Researcher: The target is an HNH nuclease domain-containing protein.

Target sequence: MEKHTKVYTEYFPSHSGFYHCEICHCQATEIHHIIRRSEFGSKTKDQQDKIENLIALCRTCHEKAHANIFTKEFLTETHQKTMKIYES

Starting minibinder: NKEIRRVKRKIKKKKDKAFDAMDEAMRAYQAGDYDKAERARERVSELFAEVGELLNLLEKLKKQ

Computed backbone of the complex, before any changes:
Amino acid sequence: MEKHTKVYTEYFPSHSGFYHCEICHCQATEIHHIIRRSEFGSKTKDQQDKIENLIALCRTCHEKAHANIFTKEFLTETHQKTMKIYES
Amino acid sequence: NKEIRRVKRKIKKKKDKAFDAMDEAMRAYQAGDYDKAERARERVSELFAEVGELLNLLEKLKKQ
């Protein structure tokens, strides 16, 4: 299991053995870095795999994030809402 | 505070229902019942929106 996937699963326990897309709530297919790993410098590289930068997405929503249809701001806001819900 | 406890209980109840709807959506999708899966996902979205509103209310109550 990749490091960032382990970070996500420890923060968001799976329900019924699956993770849900944080945008549309269908089955997630990957844990996406909101700010891409290549955008972190050597001094901030440890931040790339923090939970605040990891969002679970299905294939369709992941493609929209890649195409910048879902912006980094939208992804960050969506994920912050998810974190607040789970932490409550 | 009685109202804070009431809001916290509503939050827990809605979170539990949202997780149940997530389970329903996944099982319906695996069974090929895509209409049922879509309706269940819509309920998750609605329940999480309501939880968000209750979290905002809870924060205001804690500031009183």
């Amino acid at each position: 299991m990749e490091k960032h996937t382990k970070v996500y699963t420890e923060y968001f326990p799976s329900h019924s053995g699956f993770y849900h897309c944080e945008i549309c709530h269908c089955q997630a297919t990957e844990i996406h870095h909101i700010i891409r790993r290549s955008e972190f410098g050597s001094k901030t590289k440890d931040q790339q795999d923090k939970i605040e930068n990891l969002i679970a997405l299905c294939r369709t929503c992941h493609e929209k994030a890649h195409a910048n249809i879902f912006t980094k701001e939208f992804l960050t806001e969506t994920h912050q809402k998810t974190m607040k819900i789970y932490e409550s | 505070n009685k109202e804070i406890r009431r809001v916290k209980r509503k939050i827990k109840k809605k979170k539990d229902k949202a997780f149940d709807a997530m389970d329903e959506a996944m099982r319906a999708y695996q069974a090929g019942d895509y209409d049922k899966a879509e309706r269940a996902r819509e309920r998750v979205s609605e329940l999480f929106a309501e939880v968000g509103e209750l979290l905002n209310l809870l924060e205001k109550l804690k500031k009183q």

Modeller: The structures and binding outcomes here are all predictions, with no measurements behind them.

Researcher: On binder helix 1, F19 touches target H15 and Y86, M22 touches target H20, and M26 touches target F18 and Q27. On helix 2, F48 meets target H25 and I85. Claim: F19M+M22Y+M26A+F48T binds better than this parent sequence. Agree or disagree?

Modeller: Disagree; it is predicted to bind far worse, with no reliable docked arrangement. Losing aromatic and hydrophobic bulk probably undermines the packing, though no single replacement can be blamed.

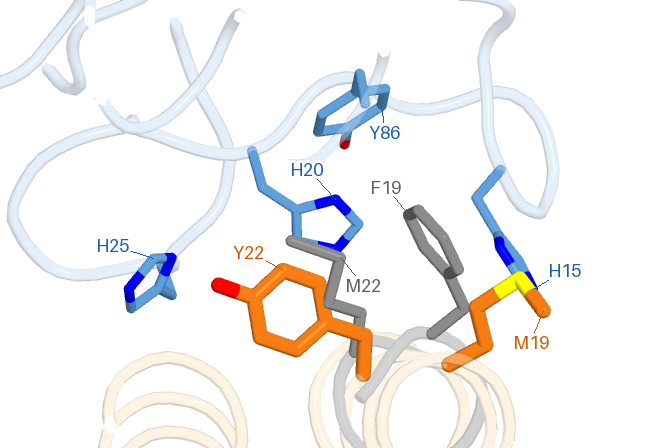
M22Y and F19M, overlaid on the parent pose, with old side chains gray, new ones orange, and target H15, H20, H25 and Y86 blue. In every panel, a dashed line is a polar contact in that particular model; a bond that most other predictions lack is treated as absent in the text.

Researcher: Binder K62, on helix 2, has no lasting target contact. Would I regret ordering K62E?

Modeller: Not really; predicted binding is about unchanged. Glutamate also stays clear of the target, which may be why reversing the charge matters little. The parent sequence stays.

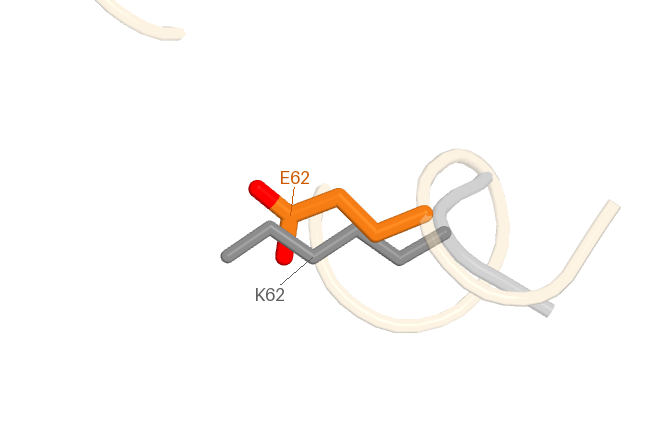
K62E, with no target residue close enough to draw.

Researcher: Binder L55, on helix 2, rests against target K84 and S88. Would L55K make a stronger or weaker binder?

Modeller: Weaker, in the prediction, and its placement is uncertain. Lysine plausibly sacrifices leucine's nonpolar packing while bringing a positive charge near target K84.

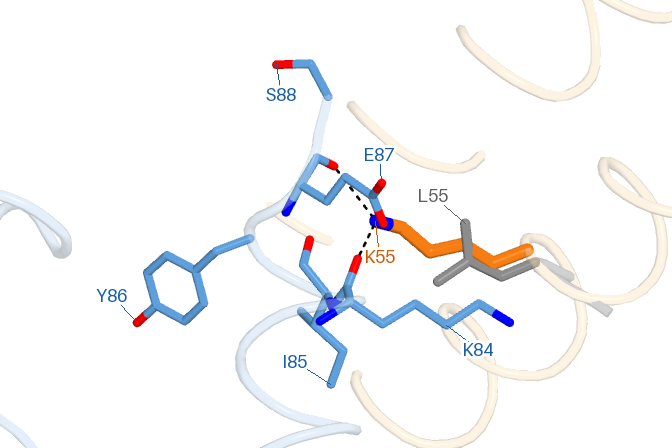
L55K beside target K84, I85 and S88.

Researcher: Binder M22 contacts target H20. On helix 2, V44 meets target H25, F48 meets target H25 and I85, and L55 meets target K84 and S88. Is M22T+V44T+F48V+L55H a better binder than the parent sequence?

Modeller: No, it is modelled as far poorer, without a dependable pose. Smaller or more polar side chains likely erode the hydrophobic face, but their effects cannot be separated.

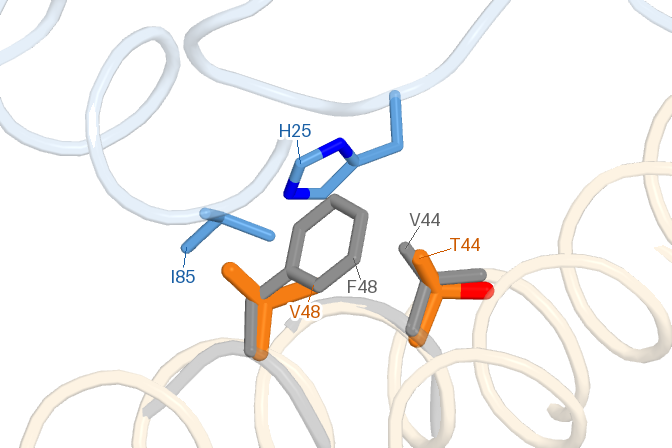
F48V and V44T, overlaid on the parent pose, with target H25 and I85.

Researcher: Binder F19 lies against target H15 and Y86. Suppose I claim F19Q improves on the parent sequence. Do you agree?

Modeller: I disagree; computed binding is worse. Glutamine's contacts cannot be assigned, but a flexible polar amide is probably a poor substitute for a phenyl ring against those aromatic residues.

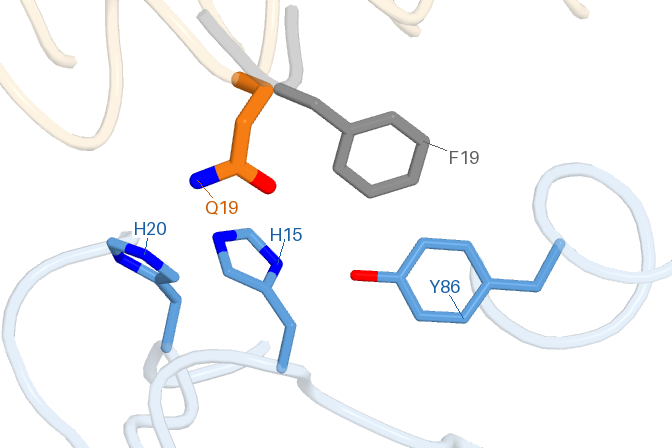
F19Q with target H15, H20 and Y86.

Researcher: Binder K13, on helix 1, makes no consistent target contact. Is K13R an order I'd regret?

Modeller: Not really; binding is expected to stay about level. Arginine keeps the charge and finds no steady partner either. The parent sequence is kept.

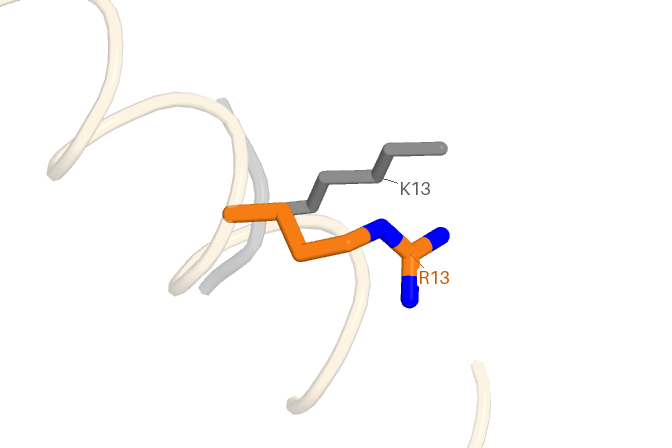
K13R, with no target residue in drawing range.

Researcher: Binder R41, on helix 2, leans on target H25 and C26. Is R41S stronger or weaker?

Modeller: Neither; the prediction is comparable, so R41 stays. Serine hydrogen-bonds to the backbone of target H25. Binder F48 gains contact with target Y86 and binder L55 with target I85, while binder M26 loses target Q27. These shifts may roughly cancel.

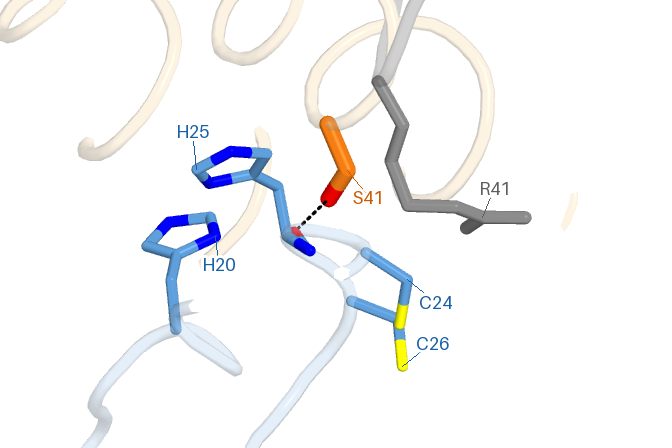
R41S near target H20, C24, H25 and C26.

Researcher: Binder V7, on helix 1, has no steady partner on the target. Does V7L beat the parent sequence?

Modeller: No, they are predicted to be on par, and V7 remains. Leucine also makes no lasting contact, so its extra carbon presumably adds nothing to the interface.

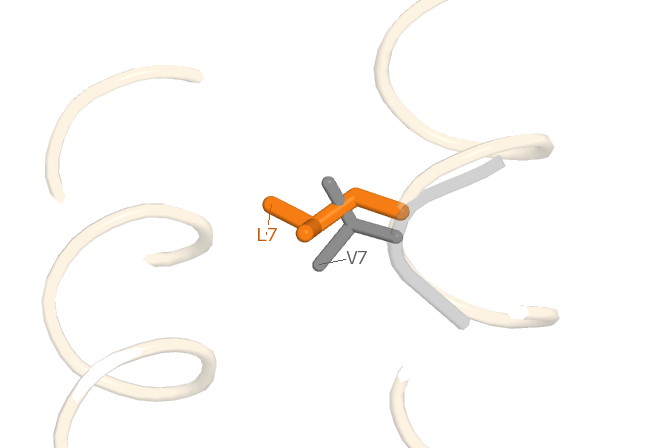
V7L, with no target residue near enough to show.

Researcher: R41A shortens the binder side chain lying against target H25 and C26. Claim: this variant binds better. Agree?

Modeller: Disagree; it is computed to be about equal and is not carried forward. Alanine only grazes those residues, while binder K15 gains a hydrogen bond to the target Y86 backbone and binder L55 reaches target I85. With serine also tolerated, arginine's length and charge appear dispensable.

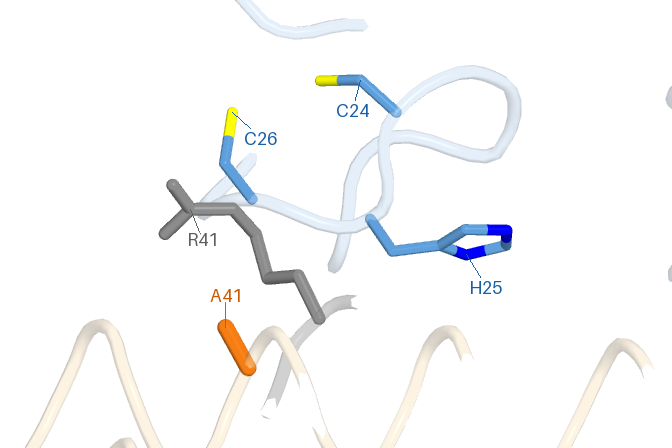
R41A with target C24, H25 and C26.

Researcher: Binder D20 and S45 just brush target H15 and H25, respectively. Binder M26 contacts target F18 and Q27, and V51, on binder helix 2, contacts target I85. Would I regret D20N+M26Q+S45E+V51N?

Modeller: Probably; predicted binding gets far worse, and no trustworthy complex emerges. Making positions 26 and 51 polar may spoil their packing, although the other replacements could contribute.

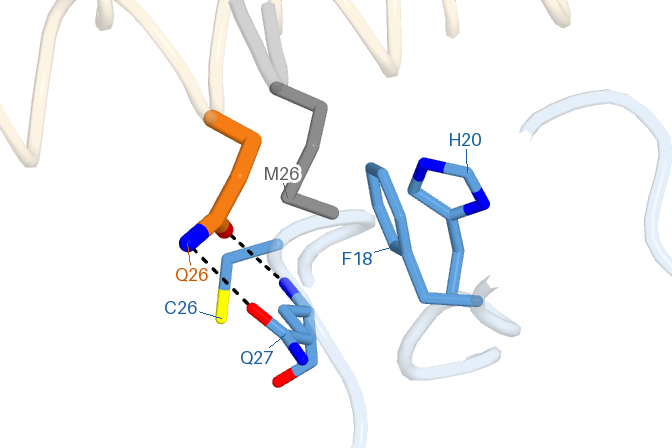
M26Q with target F18, H20, C26 and Q27.

Researcher: Back to binder F19, against target H15 and Y86. Would you call F19H stronger or weaker?

Modeller: Weaker, as modelled, with no settled pose. Histidine is aromatic but smaller and more polar. Together with F19Q, this suggests the site prefers a large nonpolar surface.

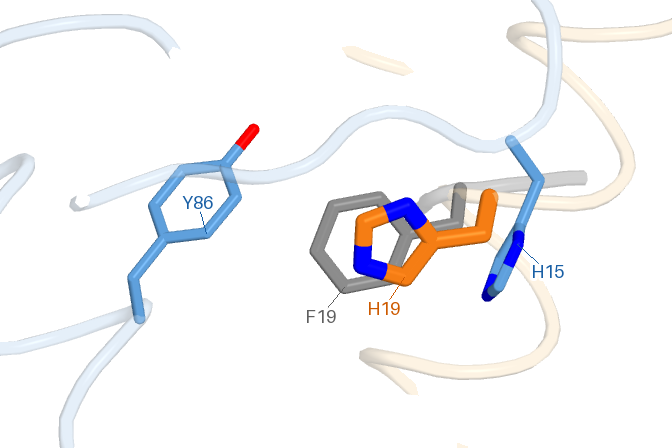
F19H beside target H15 and Y86.

Researcher: Binder M22 sits against target H20. Is the M22R variant better than the parent sequence?

Modeller: Yes, it is predicted to bind better and becomes the parent sequence. Arginine keeps that packing and hydrogen-bonds to target H20 and Y86, while binder S45 gains a hydrogen bond to target H25. Binder F19 loses contact with target H15, and binder D23 loses its hydrogen bonds to target H15 and S16. A long side chain with a hydrogen-donating tip apparently more than compensates.

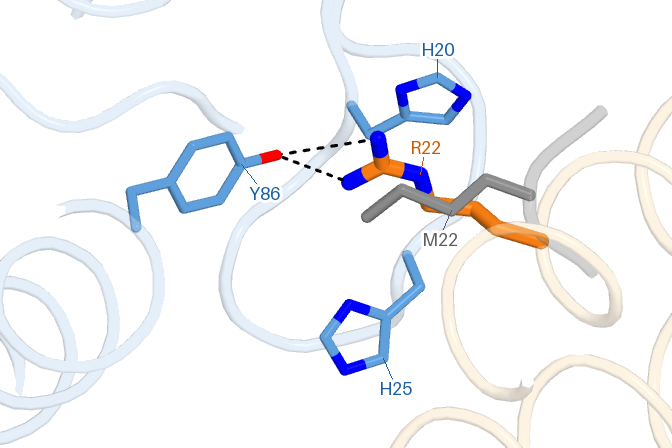
M22R with target H20, H25 and Y86.

Researcher: Binder M26 now touches target Q27. Claim: M26G improves on the new parent sequence. Agree or disagree?

Modeller: Disagree; it is expected to bind far worse, and cannot be placed reliably. Glycine removes the side chain and may also loosen helix 1.

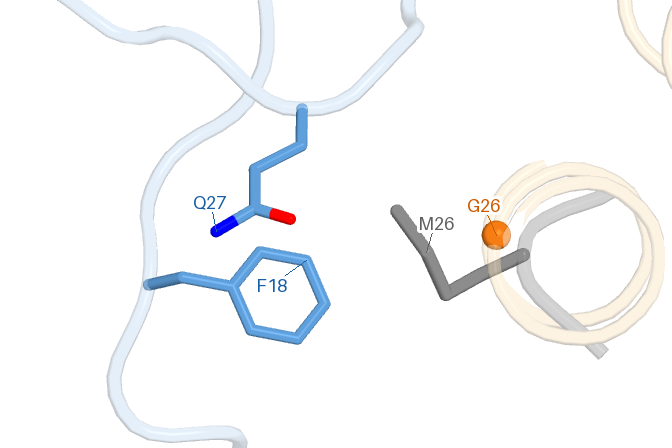
M26G, overlaid on the parent pose, with target F18 and Q27.

Researcher: Binder K15, on helix 1, lies along target I85 and hydrogen-bonds to the backbones of target I85 and S88, plus the S88 side chain. Would I regret ordering K15T?

Modeller: Probably; computed binding is far worse, leaving the pose uncertain. Threonine is likely too short to reach those partners, and it lacks lysine's charge near the target's C-terminus.

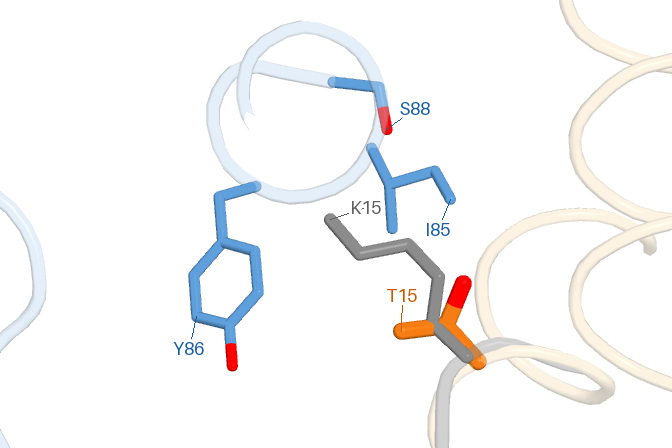
K15T, overlaid on the parent pose, with target I85, Y86 and S88.

Researcher: Binder G52, on helix 2, has no persistent target contact. Is G52I stronger or weaker?

Modeller: Far stronger by prediction, so it joins M22R in the parent sequence. Isoleucine nestles against target K81, K84 and I85, while binder V51 loses contact with target I85. It probably fills empty space against that isoleucine and the lysines' nonpolar stems. Replacing glycine may also steady the helix.

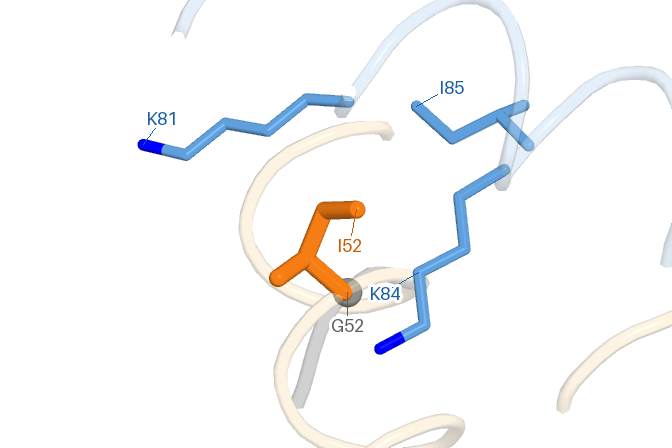
G52I with target K81, K84 and I85.

Researcher: Binder R22 touches target H20 and hydrogen-bonds to target H20 and Y86. Binder K13, K62 and helix 1 residue Q30 lack steady contacts. Is K13R+R22M+Q30F+K62E better than the parent sequence?

Modeller: Yes, it is the better binder in the predictions and is carried forward. Binder F30 packs against target F18, and binder M22 against target H15 and H20, while binder R13 and E62 remain unengaged. Binder F19 regains target H15, binder V51 regains target I85, and binder D23 again hydrogen-bonds to target S16. Binder S45 loses its bond to target H25.

The new aromatic contact is a plausible contributor, since K13R and K62E each changed little earlier. However, no variant isolates Q30F or shows whether methionine or arginine suits position 22 better here.

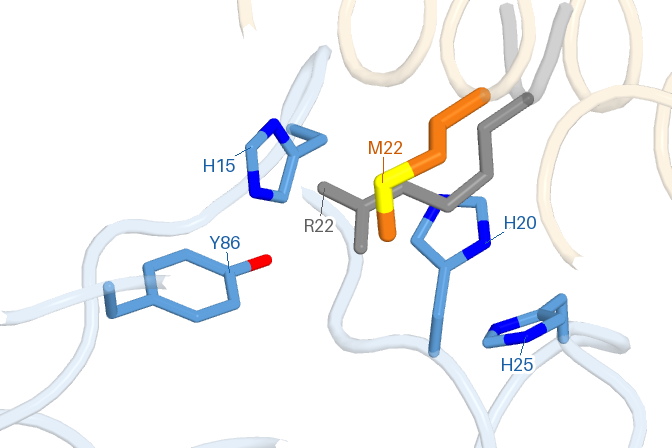
R22M with target H15, H20, H25 and Y86.

Researcher: Which design is best overall?

Modeller: That last variant, which differs from the start by K13R+Q30F+G52I+K62E. It is predicted to bind far better than the start, with a confidently modelled interface.

Final sequence: NKEIRRVKRKIKRKKDKAFDAMDEAMRAYFAGDYDKAERARERVSELFAEVIELLNLLEKLEKQ

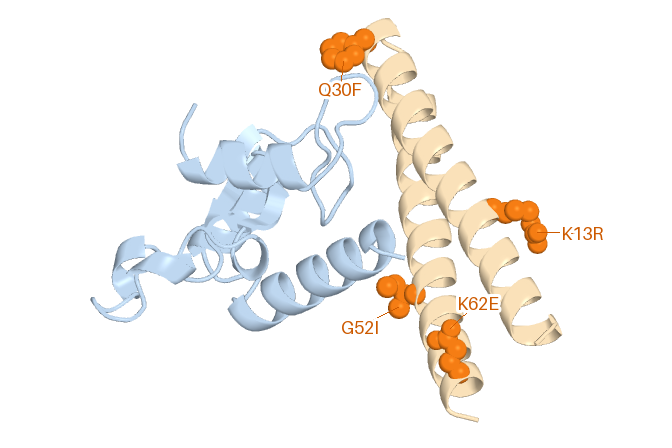
The whole final complex, with the target pale blue, the binder pale orange and side chains that differ from the start as orange spheres.

Researcher: What does this target want from a binder?

Modeller: Against the target helix bearing K81, K84 and I85, the predictions favor hydrophobic binder residues, notably I52 and L55, with F48 and V51 alongside. They favor the long, charged binder K15 for hydrogen bonds to target I85 and S88, and the nonpolar ring of binder F19 against target H15 and Y86.

Along the target's loops, they favor a long methionine or arginine at binder position 22 beside target H20, binder M26 by target F18 and Q27, and possibly binder F30 on target F18. Binder V44 and F48 cover target H25, though they change only in combined variants. Binder positions 7, 13, 41 and 62 tolerate the replacements tried.

The predictions argue against shortening binder K15, polar residues at 19, glycine at 26, lysine at 55, and making several hydrophobic interface residues smaller or more polar at once.